A tryptophan on a strand of the target, an antibiotic biosynthesis monooxygenase from Nevskiaceae, marks a site where aromatic and aliphatic side chains gather between strands and helices, with charged residues around the rim. The design set against it is a helical minibinder of 92 residues.

Target sequence: MSTTTRTGFAVVYQWRLKPGMEEQFRQAWEELTAILLATRGARGSRLHRTDNGHFVAYAQWPDQQTWERSCALHELDEKLSRRMLEAVEETWSPMLLTTVSDCLIPEHARHDRPDDTTH

Starting binder sequence: HVAGSDEAYEEIKALIEELISRFENGEYGKKVIKLAHKIVSKLDKPIDKLEAAIADPNTSDELRKKAKKALRKQKRLAQHFFDVAIAYFFNV

Predicted complex (target, then binder):
Amino acid sequence: MSTTTRTGFAVVYQWRLKPGMEEQFRQAWEELTAILLATRGARGSRLHRTDNGHFVAYAQWPDQQTWERSCALHELDEKLSRRMLEAVEETWSPMLLTTVSDCLIPEHARHDRPDDTTH
Amino acid sequence: HVAGSDEAYEEIKALIEELISRFENGEYGKKVIKLAHKIVSKLDKPIDKLEAAIADPNTSDELRKKAKKALRKQKRLAQHFFDVAIAYFFNV
């Protein structure tokens, strides 16, 4: 019942990529994400592939206003944008999310597992 | 030549404005990405022509100066397009 009200913002992006261009997209996506983390206030992002082969990013931001300011800024690397766009065949509108509850287990809280050795 | 680059500039600018309008109306999918690819396909030729005119030793000083101004303008338009693409497609 009692939970701290959390204000967190996330955006979900979805793309269908040209066959064979997935690695090009992933590399440019990682470089762009690093810039957003370093300069635009982003709080991290994770890139996923769906069962039907689409790509989905879950991107965390402090709030919607910070994300909107990043969208409005200029002078991002044209080369990165060009490489990402080259790989895309179809886009979806981004889904804007306000975090209501967070039950994720932080990765650093997980204990080490026994080492699995392939024979 | 410089006059041809002004036509290319206005054509590309109009396509970028159309792309932004589609995004503002919530249009995503194959059509907006095809429009984005169309814009990309038009970016390099005007820049290449202006760079060739600047490099040509037969270009007059007056024409070279005009071509340099046009080149800066064309490059800013290209940057504007890629800022738009990141803003709507990729601001992860």
């Amino acid at each position: 019942m009692s939970t701290t009200t959390r204000t967190g913002f996330a955006v979900v992006y979805q793309w269908r990529l040209k066959p064979g261009m997935e690695e090009q997209f992933r590399q440019a996506w990682e470089e762009l994400t690093a810039i957003l983390l370093a300069t635009r206030g982003a709080r991290g992002s994770r890139l996923h592939r769906t069962d039907n082969g689409h790509f989905v990013a879950y991107a965390q931001w402090p709030d919607q206003q910070t994300w909107e300011r990043s969208c409005a800024l200029h002078e991002l690397d044209e080369k990165l944008s060009r490489r990402m766009l080259e790989a895309v065949e179809e886009t979806w509108s981004p889904m804007l999310l306000t975090t209501v509850s967070d039950c994720l287990i932080p990765e650093h809280a997980r204990h080490d597992r026994p080492d699995d050795t392939t024979h | 030549h410089v006059a041809g680059s002004d036509e290319a500039y206005e054509e590309i600018k109009a396509l970028i404005e159309e792309l932004i309008s589609r995004f503002e109306n919530g249009e995503y999918g194959k059509k907006v990405i095809k429009l984005a690819h169309k814009i990309v396909s038009k970016l390099d030729k005007p820049i290449d022509k202006l760079e060739a005119a600047i490099a040509d030793p037969n270009t007059s000083d007056e024409l070279r100066k005009k071509a340099k101004k046009a080149l800066r303008k064309q490059k800013r338009l290209a940057q504007h397009f890629f800022d738009v693409a990141i803003a709507y497609f990729f601001n992860v």

Nothing here is measured in a lab: the structures are predicted, and each effect is judged from a computed assessment of the interface. Each variant is compared with the parent, meaning the best design up to that point. Replacements are always in the binder, which initially meets the target through the loop at Y28 and G29, its second and third helices, and its C-terminal tail.

G29->Q + F90->V ranks far lower than the starting design. The loop glycine hydrogen-bonds through its backbone to target T91, whereas glutamine finds no stable contact. In the third helix, valine still touches target M84 and L85 but falls short of W15, F25 and V88, which the phenyl ring reaches. Either a disturbed loop or an underfilled hydrophobic patch could account for the drop.

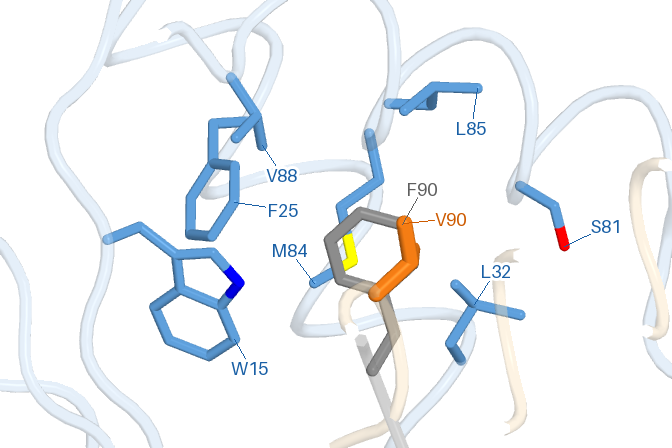
F90->V near target W15, F25, M84 and L85, with the old side chain gray, the new one orange and target residues blue. Throughout, dashed lines are the polar contacts of just the one model drawn; a bond that most other predictions lack is treated as absent in the text.

H37->L + N91->V is disfavored by the calculation. Leucine in the second helix preserves the packing against target L85 but cannot make histidine's hydrogen bonds to the backbone of L85 and V88. In the tail, valine keeps a backbone bond to target Y13 and gives up the bonds to W67 and S70. Both replacements remove polar groups that have partners, which is the likely cost.

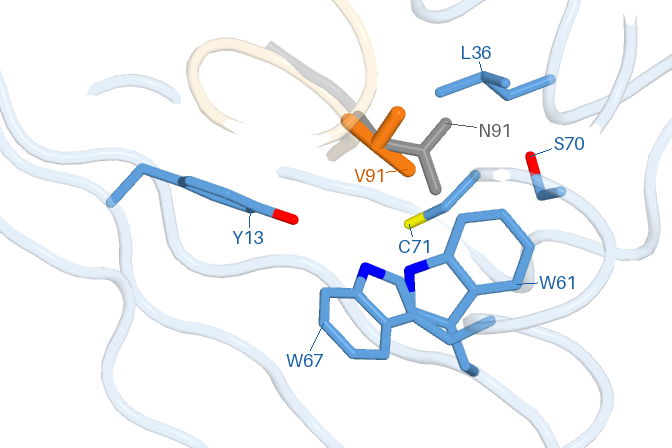
N91->V among target Y13, W67, S70 and C71.

Computed binding goes down with K30->W + N91->Y. Tryptophan in the second helix still lies against target E90 and removes a positive charge near target R16. Tyrosine reaches target L36 and W61 and hydrogen-bonds to R40 and S70, though asparagine's side-chain bond to the W67 backbone is gone. These contacts look mostly like gains and do not readily explain the result.

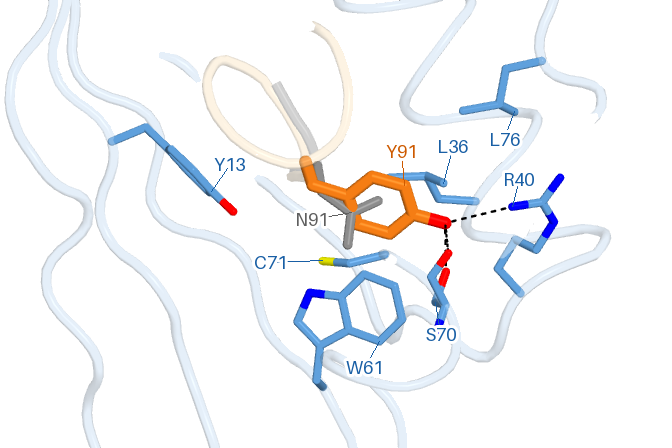
N91->Y with target L36, R40, W61 and S70.

Y28->H + F81->R ranks much worse. The loop tyrosine lies along target T91 through P94, while the smaller histidine covers only W92 and S93. In the third helix, arginine abandons phenylalanine's contact with target L85, and the neighboring binder F82 loses target E78 and S81. New contacts with target H74 and E86 apparently do not make up for the lost aromatic packing.

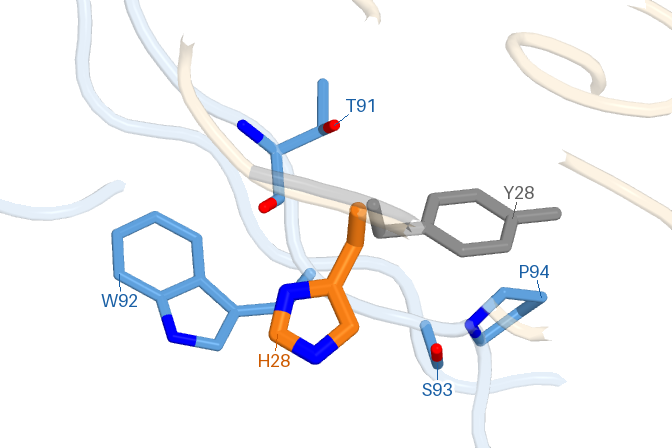
Y28->H beside target T91, W92, S93 and P94.

I33->W + H37->G, both in the second helix, is predicted to be very harmful. Tryptophan retains isoleucine's partners, target L85, V88 and E89, and adds T91, but glycine makes none of histidine's contacts. Binder G29 also loses a hydrogen bond to target T91. The missing histidine, crowding by the indole, or glycine's tendency to loosen a helix may each contribute.

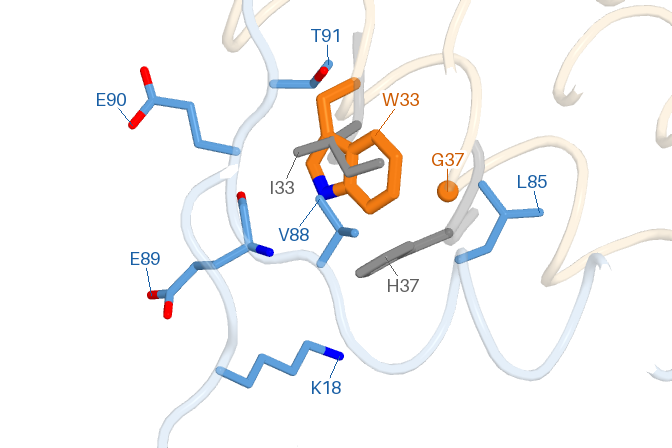
I33->W + H37->G with target L85, V88, E89 and T91.

The calculation strongly disfavors G29->L + H37->Q. The binder cannot be placed reliably, so there are no new contacts to interpret. In the parent, these positions hydrogen-bond to target T91 and to the backbone of L85 and V88. Glutamine could in principle donate such a bond, but its effect cannot be separated from the loss of the loop glycine.

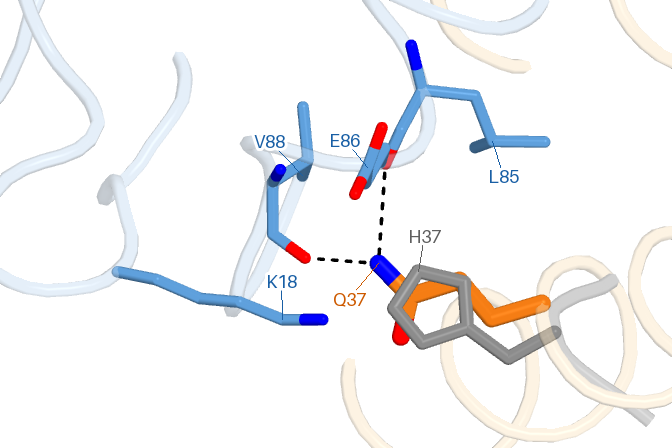
H37->Q near target K18, L85, E86 and V88.

A78->L + F89->L, both in the third helix, ranks higher and becomes the parent. Alanine has no steady partner, whereas leucine at 78 reaches target E78, presumably along the nonpolar part of its side chain. Leucine at 89 keeps the backbone bond to target W15 and the packing on T91, while letting go of L85. Added packing at 78 or an easier fit at 89 could explain the gain.

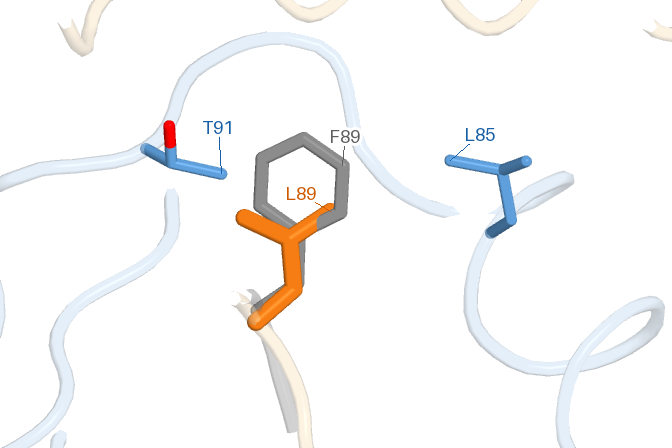
F89->L next to target L85 and T91.

With G29->H + F90->M, computed binding goes down sharply. Histidine only grazes target E90 and T91, without glycine's backbone pairing. Methionine holds on to target M84 but loses W15, L85 and V88. This echoes the earlier variant at these positions and suggests that the glycine, the phenyl ring or both supply a shape that is hard to replace.

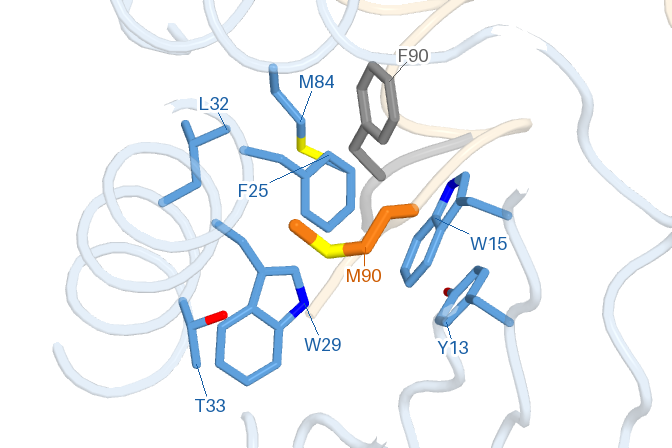
F90->M among target W15, F25, W29 and M84.

Q74->L + I86->N is favored by the calculation, and both replacements are carried forward into the new parent. Position 74 in the third helix has no lasting target contact before or after. Farther along that helix, asparagine stays against target L76 and turns a packing contact with S81 into a hydrogen bond, although binder N91 loses its backbone bond to target W67. The new bond may help, as may leucine's preference for a helix.

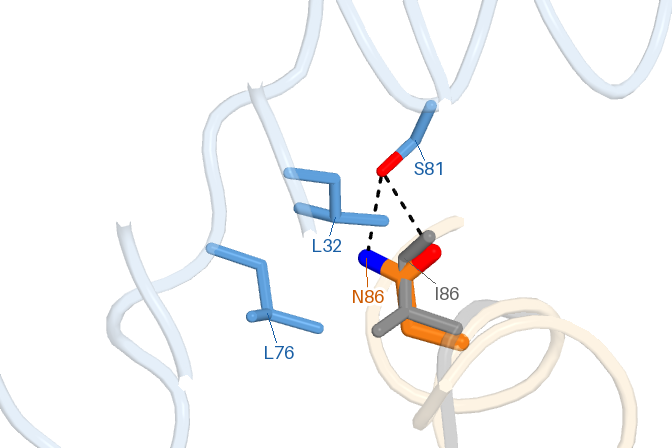
I86->N with target L32, L76 and S81.

A36->M + N86->F ranks about level with the parent, which is retained. Methionine in the second helix meets target L85 just as alanine does. Phenylalanine forfeits the bond to target S81 but spreads over L36, C71, E75 and L76. Broader packing may be compensating for the lost polar contact.

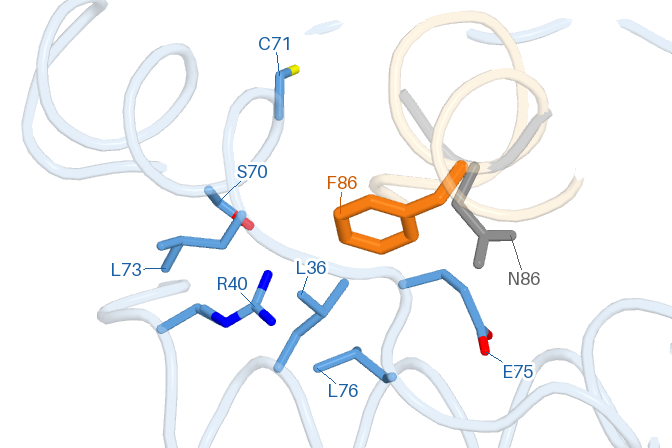
N86->F among target L36, C71, E75 and L76.

Y28->R + A36->V ranks lower. Arginine follows target T91, W92 and S93 but misses P94, a residue that commonly stacks well against aromatic rings. Valine keeps the contact with target L85, though its branched side chain is less suited to a helix. Binder V92 also loses a backbone bond to target S45, so several explanations remain open.

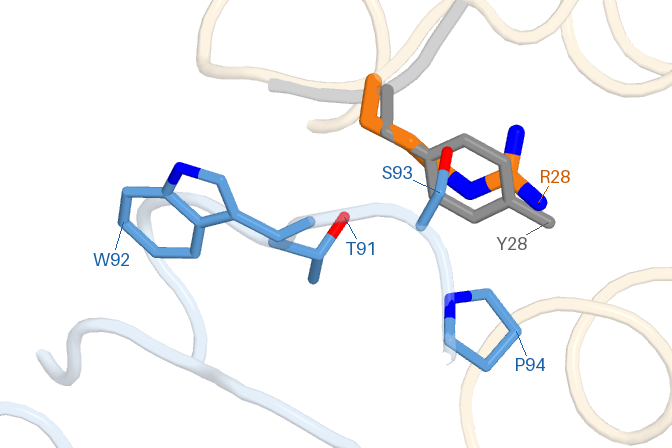
Y28->R alongside target T91, W92, S93 and P94.

H37->F + F90->E is predicted to be severely harmful, and no dependable binding geometry emerges. The parent's contacts suggest why. Phenylalanine cannot reproduce histidine's hydrogen bond to the target V88 backbone, and glutamate would bring a charge into the nonpolar patch of target W15, M84, L85 and V88.

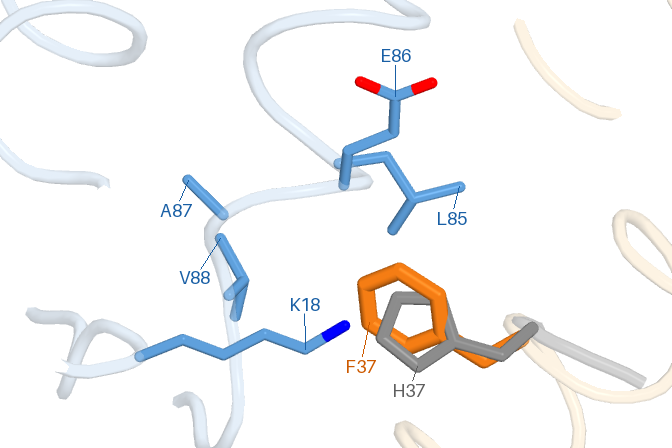
H37->F laid onto the parent's pose, near target L85, E86 and V88.

R22->M + D83->S is predicted to be harmless but brings no clear gain, so the parent stays. Position 22, in the first helix, makes no steady target contact with either side chain. Serine in the third helix still rests against target H74 without aspartate's hydrogen bond to it, which suggests that this bond is dispensable.

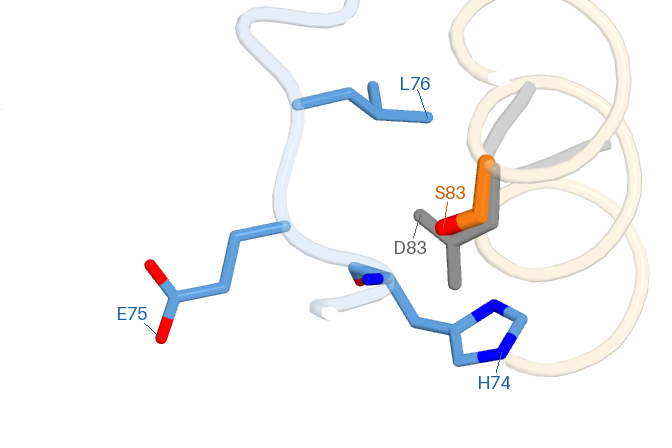
D83->S beside target H74, E75 and L76.

The calculation disfavors I33->Y + Q79->N. In the parent, isoleucine lies along the target strand from V88 to T91. Tyrosine touches only V88 and E89 of that stretch, and binder A36 comes away from target L85. Position 79 in the third helix merely trades a glancing contact with target H74 for one with E78, so a poorer fit at 33 seems the likelier cause.

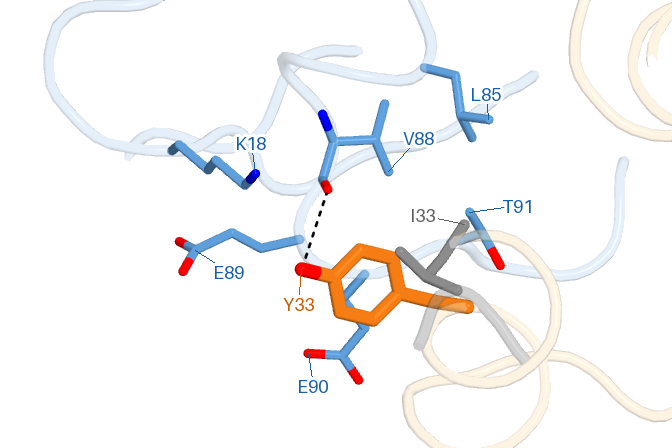
I33->Y with target L85, V88, E89, E90 and T91.

A87->N + F90->W ranks worse. Alanine in the third helix sits against target C71, which asparagine only brushes. Tryptophan keeps target W15, M84 and L85 but exchanges V88 for S81, and binder V92 loses its backbone bond to target S45. The larger side chains may shift how the end of the helix and the tail are seated.

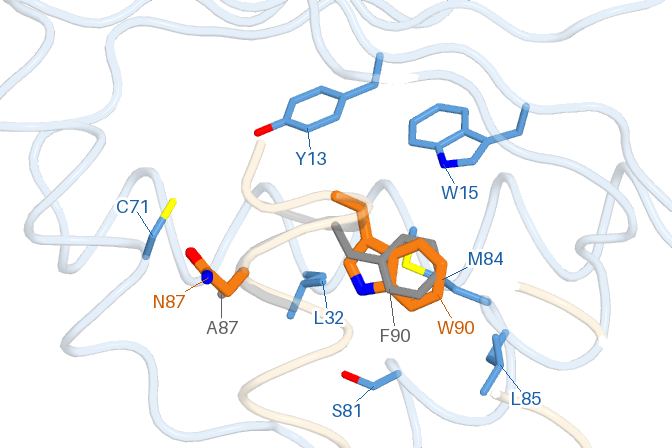
A87->N + F90->W among target W15, C71, S81, M84 and L85.

Computed binding is essentially unchanged by T59->V + N86->H, and neither replacement is kept. Loop position 59 has no regular target partner in either form. Histidine gives up the bond to target S81, hydrogen-bonds instead to R40 and the S70 backbone, and packs against S70, C71, E75 and L76. This mixed surface appears to offer position 86 alternative ways to fit.

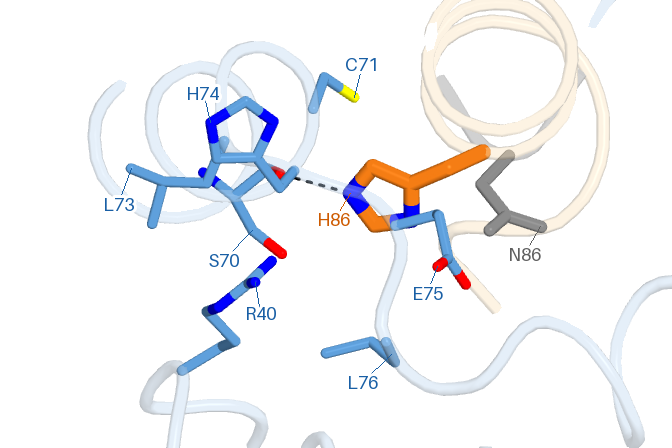
N86->H with target R40, S70, C71, E75 and L76.

D83->A + L89->R ranks far lower. Alanine loses target H74 and only skims E75. Arginine leaves target T91 for W67 and P94, while binder N91 loses its hydrogen bonds to target Y13 and S70. Since the variant with serine at 83 does without the H74 hydrogen bond, suspicion falls on arginine displacing the tail, though the lost packing at 83 may also matter.

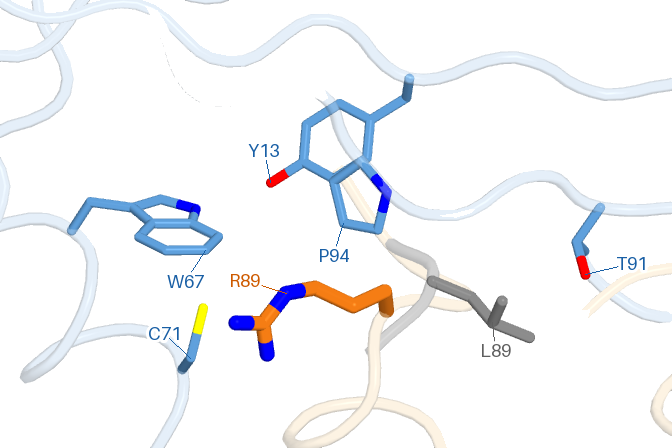
L89->R near target Y13, W67, T91 and P94.

L78->Y + N91->I is heavily disfavored by the calculation, which leaves the binder's placement uncertain. In the parent, leucine packs against target E78, and asparagine hydrogen-bonds to S70 while lying against C71. Isoleucine cannot make that side-chain bond, but without a trustworthy structure the bulkier residue at 78 cannot be ruled out as the cause.

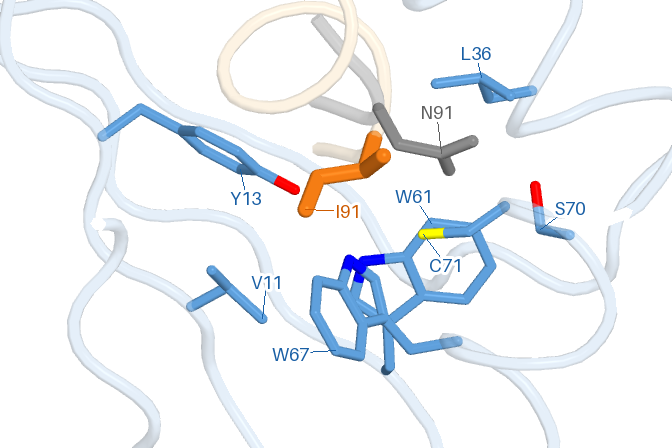
N91->I laid onto the parent's pose, among target Y13, W67, S70 and C71.

For K30->R + Y88->I, computed binding goes down. Arginine adds a salt bridge to target E89 and keeps the contact with E90, but remains close to the like-charged target R16. Position 88 in the third helix has only marginal contact with target Y13 and P94 either way. The contacts do not explain the decline.

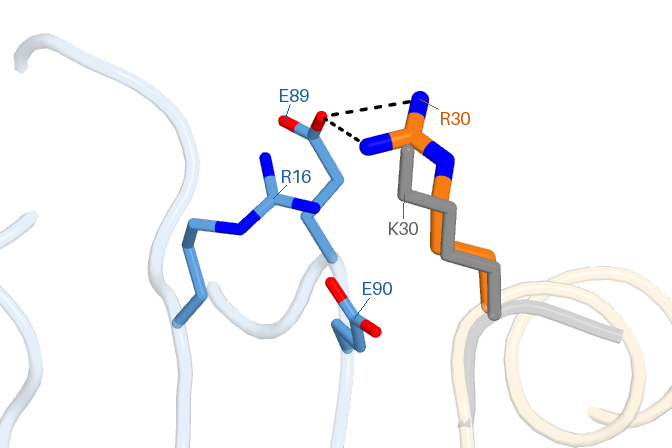
K30->R with target R16, E89 and E90.

The best design overall carries Q74->L + A78->L + I86->N + F89->L. It ranks far higher than the start, and its interface is predicted with confidence.

Final binder sequence: HVAGSDEAYEEIKALIEELISRFENGEYGKKVIKLAHKIVSKLDKPIDKLEAAIADPNTSDELRKKAKKALRKLKRLLQHFFDVANAYLFNV

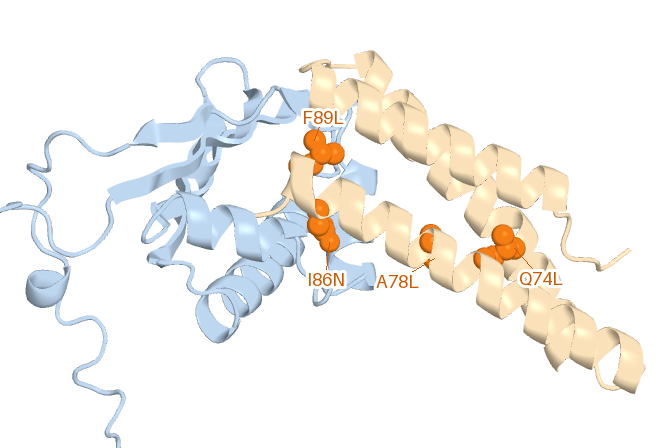
The whole final complex, with the target pale blue, the binder pale orange and side chains that differ from the start as orange spheres.

Because every variant pairs two replacements, the preferences at single positions are inferences. The predictions favor a binder that fills the hydrophobic patch of target W15, M84, L85 and V88 with phenylalanine at position 90. Variants with a smaller, more flexible, charged or larger residue there all rank lower. Along target V88 through P94, the favored binder residues are tyrosine at 28 to reach the proline, glycine at 29 for backbone pairing, a compact aliphatic side chain at 33, and histidine at 37 to combine packing with a hydrogen bond to the target backbone. In the tail, they favor asparagine at 91, bonded to target Y13 and S70.

The predicted gains come from the third helix, with leucines at 78 and 89 as one pair, and leucine at 74 with asparagine at 86 as the other. Position 86 also appears to accept phenylalanine or histidine, 83 serine, and 36 methionine. Binder D44, which forms a salt bridge with target R82, and the packing residues F82 and V92 are part of the modelled interface but remain untested.

The predictions argue against adding a side chain at 29, bulky aromatics at 33, hydrophobic substitutes at 37 or 91, and charges at the packing positions 28, 81, 89 and 90. They favor keeping the loop pairing, the phenyl ring and the tail's hydrogen bonds intact, with modest changes to the helix that leads into the tail.